The target is a CBS domain-containing protein from Acetobacteraceae, and the sequence used here may be only one domain of it. CBS domains are small regulatory modules, many of which bind adenosine-containing ligands. The binder is a minibinder of 67 residues. Every structure and every binding outcome described here is computed; nobody has measured the affinity of these designs.

Target sequence: MSTPLHSILAEKGWDVITVLDTDPLARVCETLARHGVGGAPVLDGAGRLVGLVSERKIVEAVALHPAGLGALVARDVMAANMPVATPDEDSLNTARRMTRTHCRHMPVVDNGRLVGLVSIGDLVKYRIEHAEHLAEELQNYVSNSGHASVKVSGI

Starting binder sequence: MPRYPTPEEERRIMAEVLRNARNNPYYTPEEIEERERAFRAELAWLRKAGIRLPADEFWLLAARVFQ

Predicted complex (target, then binder):
Amino acid sequence: MSTPLHSILAEKGWDVITVLDTDPLARVCETLARHGVGGAPVLDGAGRLVGLVSERKIVEAVALHPAGLGALVARDVMAANMPVATPDEDSLNTARRMTRTHCRHMPVVDNGRLVGLVSIGDLVKYRIEHAEHLAEELQNYVSNSGHASVKVSGI
Amino acid sequence: MPRYPTPEEERRIMAEVLRNARNNPYYTPEEIEERERAFRAELAWLRKAGIRLPADEFWLLAARVFQ
Repeated sequence: MSTPLHSILAEKGWDVITVLDTDPLARVCETLARHGVGGAPVLDGAGRLVGLVSERKIVEAVALHPAGLGALVARDVMAANMPVATPDEDSLNTARRMTRTHCRHMPVVDNGRLVGLVSIGDLVKYRIEHAEHLAEELQNYVSNSGHASVKVSGI
Repeated sequence: MPRYPTPEEERRIMAEVLRNARNNPYYTPEEIEERERAFRAELAWLRKAGIRLPADEFWLLAARVFQ
């Protein structure tokens, strides 16, 4: 069953937490923590998508700069060549691209503009909620067995 | 009716997902083993509960484990 990314975003929401490429790293970390997100698209002063900052990239920056992070900005630590998707892309194709490229987040761009951000967790949530005969059983399982030896993140 | 994977298809999906995880520079072999063990326990629980995952959802849940 083909599900385009815009259907996922319509349910997840179109508001995307972003940072500026000039934002100090400390502010980037504060933004991620305050909003409970593992990554954020990076915009330049003209509002163009220029990169993606993530917890992984920040950890890498710490490893490379053990003496101090005080001068770093988002542009210094972001992934600049990250893959992007369009709203019409099939969500399963997007998920396969994320696994092959080891990306936890995929920015969604329409006509040069950032319109969303998706994760495999968003795709799982959407598919479970829309698989009618499966949704009730999986939702009950996740709710009742969250403390079992099995963890189902994001559900 | 959704299409359900055969046991052979499930094995192929798991092999694909584990291969991708082993090529991921952010994971150690120990983390991969822990995540695989947790997912297999989840599958066992679903099977005991009588819940069958369609092929696409099986793939997505397996892939998510190694995010």

The site on the target combines helices and loops. One helical stretch offers Leu92, Ala95, Arg96 and Thr99; another offers Ile120, Val124, Arg127 and Ile128, and leads on to Leu134, Leu138 and Tyr141. Loops add His102 to Arg104 and Lys151 to Ile155. The surface is therefore greasy in patches and rich in positive charge.

In the starting model, the binder's third helix lies at the centre. Its Asp56 and Glu57 form salt bridges with the target's Arg127, Trp59 covers Ala95, Arg96 and Thr99, and Leu60 sits against Leu92 and Arg127. Elsewhere, the binder's Glu16 pairs with Arg96, the backbone of Asn23 hydrogen-bonds to His102, and Trp45 rests on Tyr141. This is the first current lead.

The first design carries A41Q + E42W, both on the binder's second helix. Predicted binding is strongly reduced, and the current lead stays. Ala41 had no steady target contact, while Glu42 lay against the target's Val152. The model of the double mutant is too uncertain to show new contacts. Two larger side chains side by side may be hard to fit here, but the pair cannot be separated.

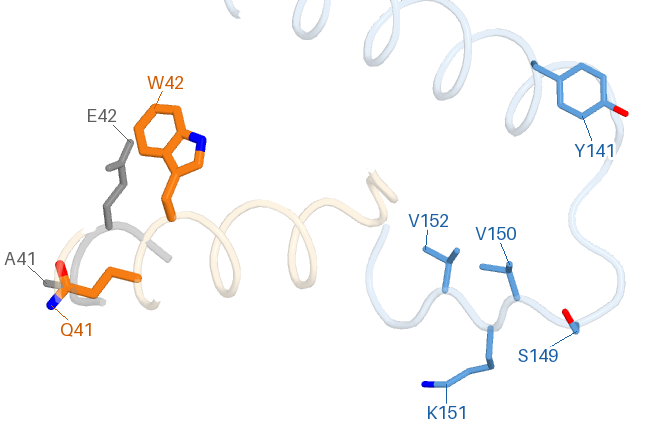
A41Q + E42W on the binder, with the target's Tyr141, Ser149, Val150, Lys151 and Val152; the old side chains are gray, the new ones orange and the target's residues blue. Only one of the repeated predictions is pictured each time, with dashes for its possible hydrogen bonds; the text goes by what most predictions agree on, which may be fewer bonds.

The next design combines Y27G, in a loop of the binder, with D56N, on its third helix. Predicted binding is again strongly reduced, so the lead does not change. Tyr27 only grazed the target's Arg56 and Arg104, whereas Asp56 touched Leu92 and formed a salt bridge with Arg127. Asparagine carries no charge to pair with that arginine, which may explain part of the loss. The predicted complex is not reliable enough to say more.

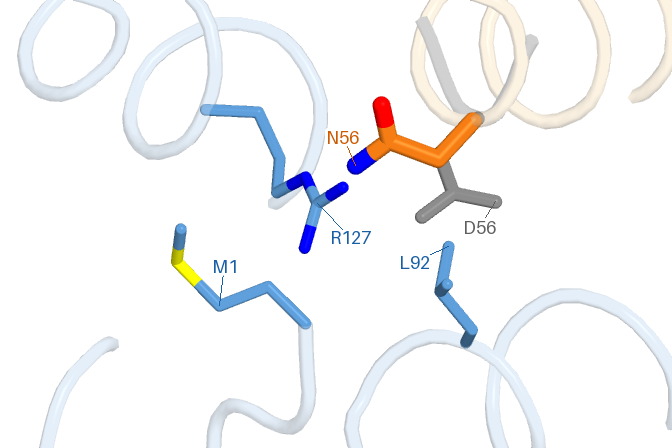
D56N laid onto the earlier design's pose, with the target's Met1, Leu92 and Arg127.

A38Y + E57W follows, one mutation on helix 2 and one on helix 3. Predicted binding is reduced, and the lead is kept. Both new side chains find contacts: Tyr38 reaches the target's Ile155, and Trp57 spreads over Val124, Arg127, Ile128, Leu134 and Leu138. In exchange, Glu57's salt bridge with Arg127 disappears, as do Tyr26's contacts with Glu60 and Trp59's with Ala95. The bulk of the new rings may disturb their surroundings; more contacts do not guarantee a better prediction.

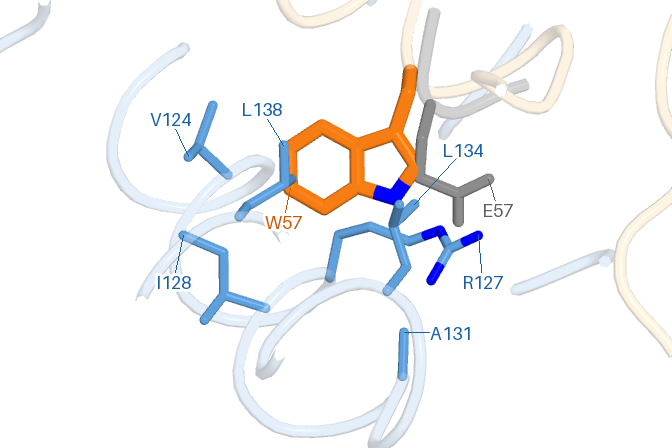
E57W on the binder, with the target's Val124, Arg127, Ile128, Ala131, Leu134 and Leu138.

W45R + W59Y replaces two tryptophans, on helices 2 and 3. Predicted binding is improved, and this design becomes the current lead. Arg45 now merely grazes the target's Tyr141, where Trp45 had rested firmly. Tyr59 keeps Ala95 and Arg96 but gives up Thr99. Nearby, the binder's Ala49 and Ile51 move onto Tyr141, and Leu61 meets Val124. Smaller or more polar side chains may let these neighbours settle closer, though the contacts do not show which mutation helps.

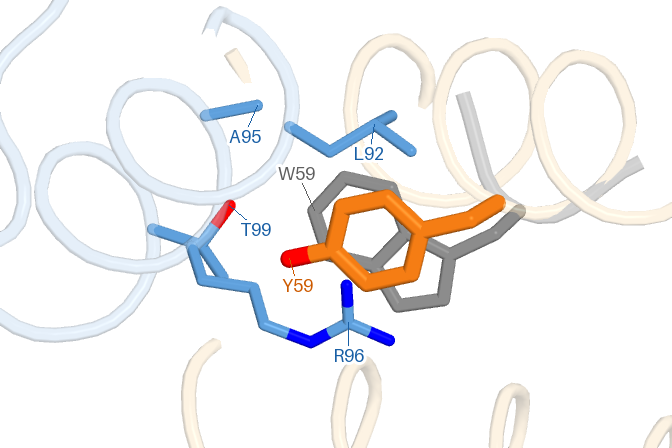
W59Y on the binder, with the target's Leu92, Ala95, Arg96 and Thr99.

From this new lead, the next design takes A49K + D56S. Predicted binding is strongly reduced, and the lead stays. Lys49 loses Ala49's contact with the target's Tyr141. Ser56 still touches Leu92 but no longer engages Arg127. The whole binder also shifts in the model. Losing the negative charge opposite Arg127 is a likely contributor, but Lys49 may share the blame.

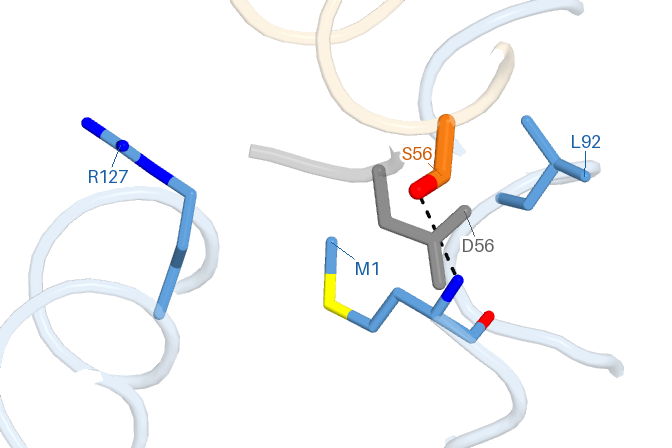
D56S on the binder, with the target's Met1, Leu92 and Arg127.

E16K + L61A changes one residue on helix 1 and one on helix 3. Predicted binding is strongly reduced, and neither mutation is carried forward. Glu16 had paired with the target's Arg96, and Leu61 had covered Val124. Lysine puts a positive charge where a negative one faced an arginine, and alanine offers much less greasy surface. Either change could plausibly hurt, but the model gives no dependable contacts to divide the effect.

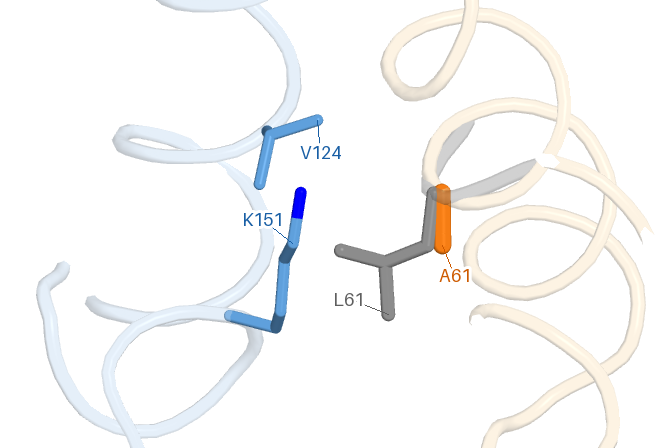
L61A laid onto the earlier design's pose, with the target's Val124 and Lys151.

R52P is a single mutation in the loop before the binder's third helix. Predicted binding is essentially unchanged, so the lead is retained. Arg52 only skimmed the target's Leu134 and Glu137; Pro52 sits more firmly on Leu134. The binder's Pro54 gains Leu134 too, while Leu53 loses it and Ala49 leaves Tyr141. These gains and losses may simply offset one another.

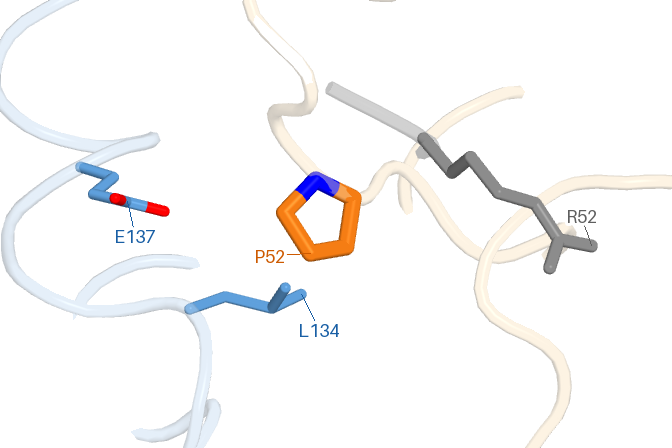
R52P on the binder, with the target's Leu134 and Glu137.

L53F alters the neighbouring loop residue alone. Here too predicted binding is unchanged, and the lead stays. Leu53 rested on the target's Leu134, but Phe53 holds no steady contact. Ala49 and Ile51 also leave Tyr141, while Pro25 picks up His102. The larger ring evidently does not find a place on Leu134, yet the prediction hardly responds, which suggests that this contact matters little.

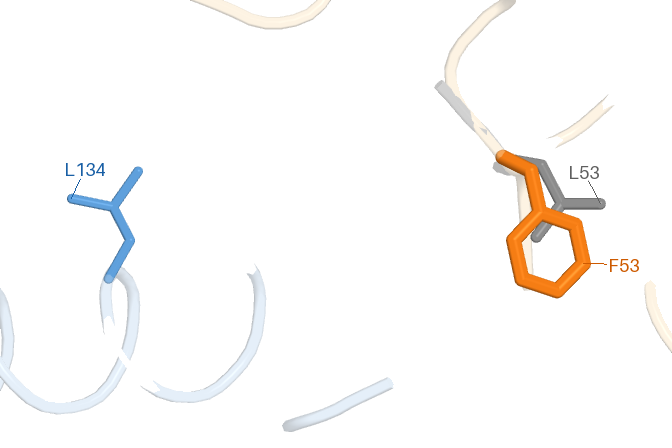
L53F on the binder, with the target's Leu134.

E57L returns to the third helix, this time as a lone mutation. Predicted binding is greatly improved, and the design becomes the current lead. Glu57 had a salt bridge with the target's Arg127 and touched Leu134. Leu57 gives up the charge pairing but stays against Arg127 and adds Ile128. Tyr59 also gains Leu92. A plausible reason is that a compact, nonpolar side chain suits this greasy patch better than a charged one, particularly as Asp56 still pairs with Arg127.

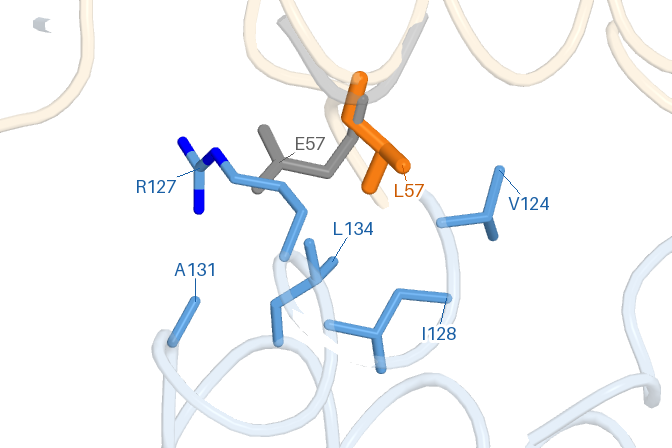
E57L on the binder, with the target's Val124, Arg127, Ile128, Ala131 and Leu134.

A38T makes a small change on helix 2. Predicted binding is unchanged, and the lead is kept. Neither Ala38 nor Thr38 has a steady contact with the target. Glu42's contact with Tyr141 drops out, without visible cost. A modest side chain seems to be tolerated at this position because little depends on it.

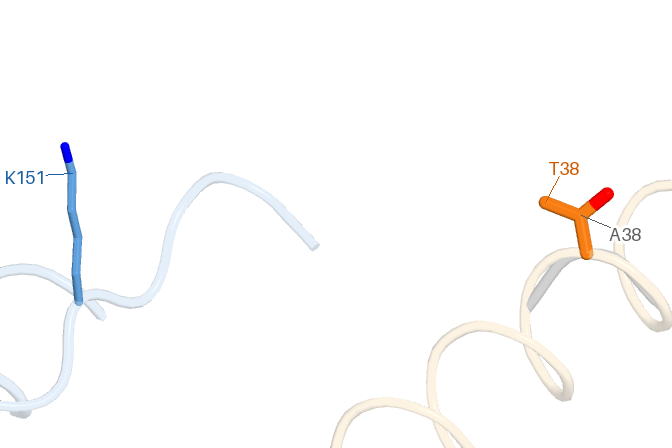
A38T on the binder, with the target's Lys151.

Y26D swaps an aromatic loop residue for an acidic one. Predicted binding is unchanged, and the lead stays. Asp26 remains on the target's Arg56 and now forms a salt bridge with it, but it also lies near the like-charged Glu60. The backbone hydrogen bond from Gln67 to Arg104 is lost as well. The attraction and the repulsion may roughly cancel.

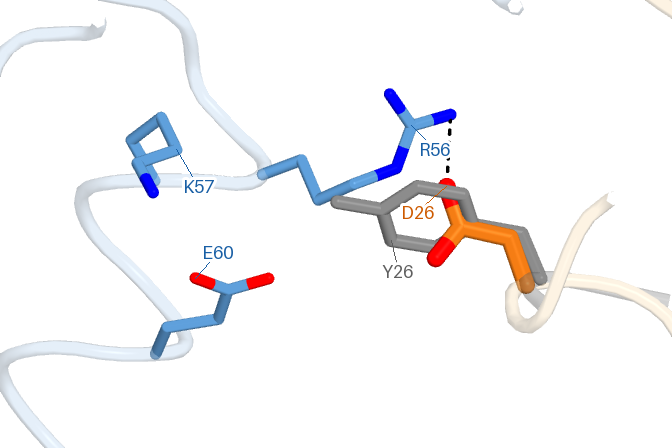
Y26D on the binder, with the target's Arg56, Lys57 and Glu60.

D56K + R64Q affects two helix 3 positions. Predicted binding is strongly reduced, and the lead remains. Asp56 paired with the target's Arg127, while Arg64 lay on Ile120 and Val124. Lys56 would set positive charge against positive charge, a likely source of trouble. No trustworthy pose emerges, so the share due to Gln64 stays open.

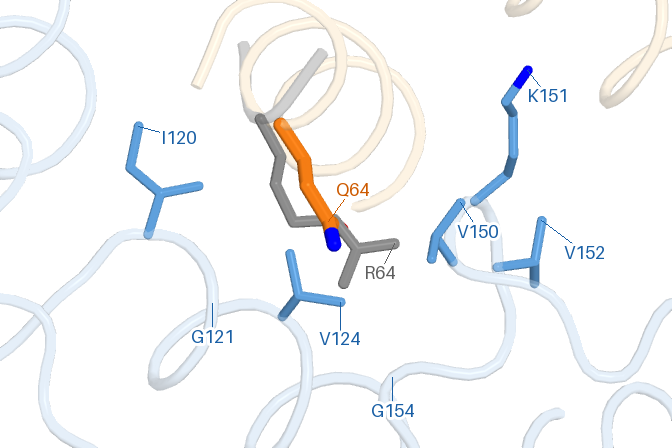
R64Q laid onto the earlier design's pose, with the target's Ile120, Gly121, Val124, Val150, Lys151, Val152 and Gly154.

P25Q + R64D pairs a loop mutation with one on helix 3. Predicted binding is reduced, and the lead is unchanged. Gln25 loses the light touch that Pro25 had on the target's His102. Asp64 keeps Ile120 and Val124, so its own contacts do not explain the drop. Losses appear elsewhere: Asn23's backbone hydrogen bond to His102 and Glu42's contact with Tyr141. The pair leaves the cause unresolved.

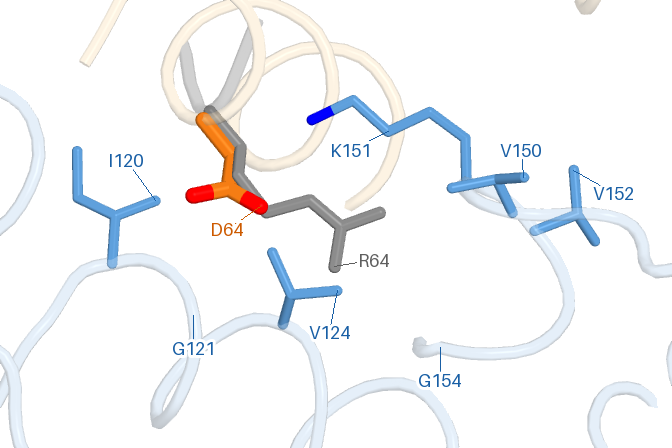
R64D on the binder, with the target's Ile120, Gly121, Val124, Val150, Lys151, Val152 and Gly154.

R64N tests that helix 3 position by itself. Predicted binding is unchanged, and the lead stays. Asn64 keeps the target's Ile120 and Val124, and the binder's Leu60 and Ala63 gain contacts with Arg127 and Ile120 respectively. The positive charge of Arg64 therefore seems dispensable in the model, provided that a side chain still covers this patch.

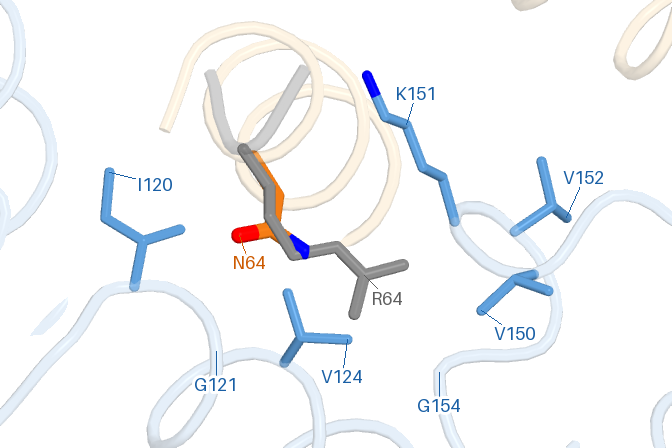
R64N on the binder, with the target's Ile120, Gly121, Val124, Val150, Lys151, Val152 and Gly154.

N23A + E42M joins a helix 1 mutation to one on helix 2. Predicted binding is reduced, and the lead is kept. Ala23 only grazes the target's His102, without the former backbone hydrogen bond. Met42 loses both the hydrogen bond and the packing that Glu42 had with Tyr141. The binder shifts, and Leu46 and Ile51 lose contacts too. Methionine cannot replace the polar interaction of glutamate, but the effect of Ala23 is not isolated.

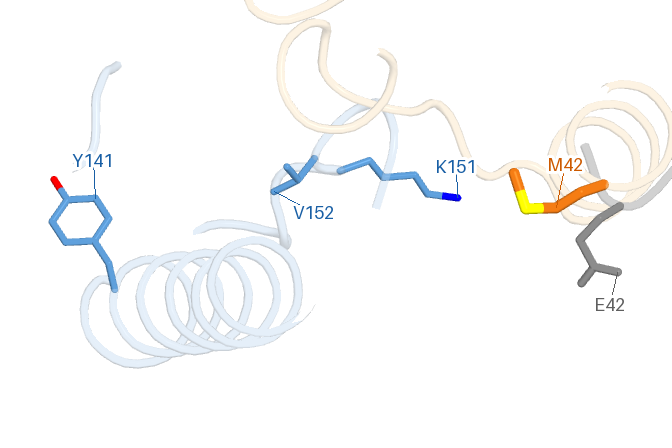
E42M on the binder, with the target's Tyr141, Lys151 and Val152.

Q67N shortens the binder's last side chain. Predicted binding is unchanged, and the lead stays. The backbone of residue 67 still hydrogen-bonds to the target's Arg104 and now to Arg56 as well, while the Asn67 side chain bonds to the backbone of Cys103. It touches Thr99 and Ile120. Asparagine has the same amide group as glutamine, which may be why the swap is tolerated.

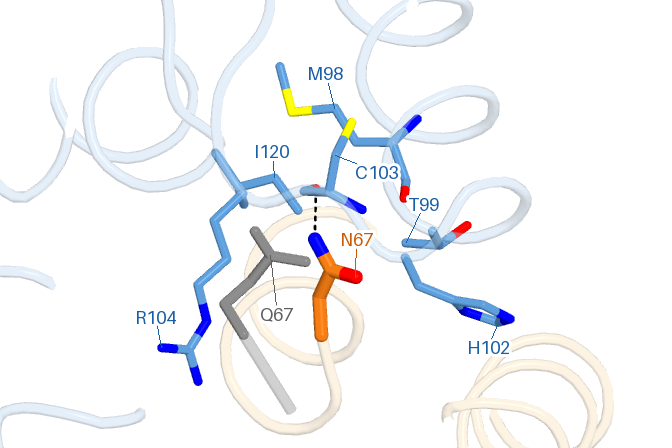
Q67N on the binder, with the target's Met98, Thr99, His102, Cys103, Arg104 and Ile120.

L57K + A63L places two changes on helix 3. Predicted binding is strongly reduced, and the lead remains. Leu57 lay on the target's Arg127 and Ile128; Ala63 skimmed Thr99 and Ile120. Lys57 brings a positive charge towards Arg127, a probable problem, while Leu63 adds bulk. The pose is too doubtful to weigh one against the other.

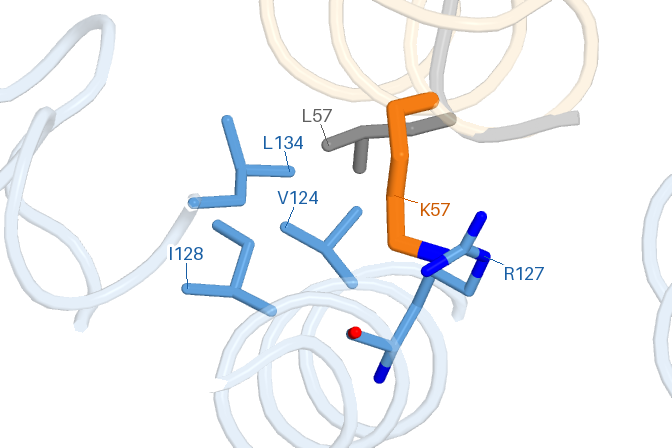
L57K laid onto the earlier design's pose, with the target's Val124, Arg127, Ile128 and Leu134.

A63I + Q67Y enlarges two side chains near the binder's end. Predicted binding is strongly reduced, and the lead is kept. Ile63 gains firm contacts with the target's Ala95, Thr99 and Ile120, and Tyr67 hydrogen-bonds to Thr99 and His102. Yet residue 67 loses Arg104 and Ile120, and Tyr59 loses Ala95. Added bulk may crowd this corner, although the contacts alone would not foretell so large a drop.

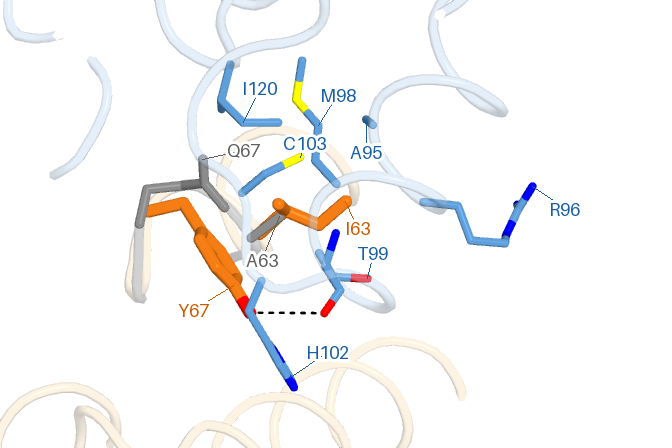
A63I + Q67Y on the binder, with the target's Ala95, Arg96, Met98, Thr99, His102, Cys103 and Ile120.

Y27L + E42D changes a loop residue and a helix 2 residue. Predicted binding is improved, and the design takes over as the current lead. Leu27 drops Tyr27's slight touch on the target's Arg56 and Arg104. Asp42 leaves Tyr141 and hydrogen-bonds to Ser153, including its backbone. Elsewhere, Pro25 regains His102, Ala49 regains Tyr141, and Gln67's side chain reaches the backbone of Cys103. The shorter acid may suit the polar Ser153 loop, but the benefit belongs to the pair.

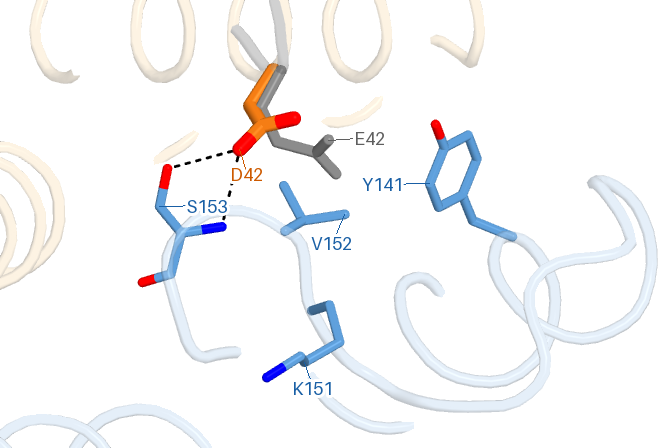
E42D on the binder, with the target's Tyr141, Lys151, Val152 and Ser153.

This last lead is the best design overall, with predicted binding far better than that of the starting design. It carries Y27L + E42D + W45R + E57L + W59Y.

Final binder sequence: MPRYPTPEEERRIMAEVLRNARNNPYLTPEEIEERERAFRADLARLRKAGIRLPADLFYLLAARVFQ

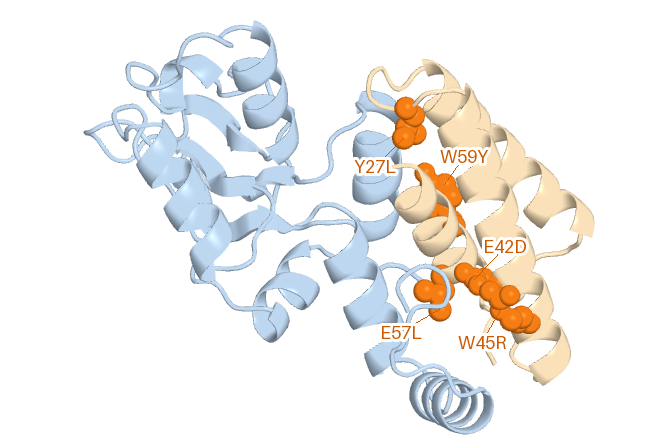
The whole final complex, with the target in pale blue, the binder in pale orange and the side chains that differ from the start as orange spheres.

Taken together, the predictions favor a binder whose third helix carries the interface. At position 56 they favor an acid facing the target's Arg127: asparagine, serine and lysine all coincide with large predicted losses, though always alongside another mutation. At position 57 they favor leucine against Arg127 and Ile128, the clearest gain because it was tested alone. Tryptophan and lysine fare worse there, each with a partner mutation.

Around this core, tyrosine at 59 fits Leu92, Ala95 and Arg96, and leucine at 61 covers Val124. At 42, the aspartate that meets Ser153 belongs to an improved pair, while tryptophan and methionine belong to weakened ones. Glu16, opposite Arg96, looks worth keeping, although its only replacement was tested together with L61A.

Other positions are more forgiving. Arg64 can become asparagine and Gln67 can become asparagine at no predicted cost, and single changes at 26, 38, 52 and 53 also make little difference. What the predictions disfavor is new positive charge near Arg96 or Arg127 and, more tentatively, extra bulk at 63, where both larger residues appear in strongly weakened pairs. This target seems to want acids for its arginines, compact greasy side chains for its nonpolar patches, and small polar groups for its loops.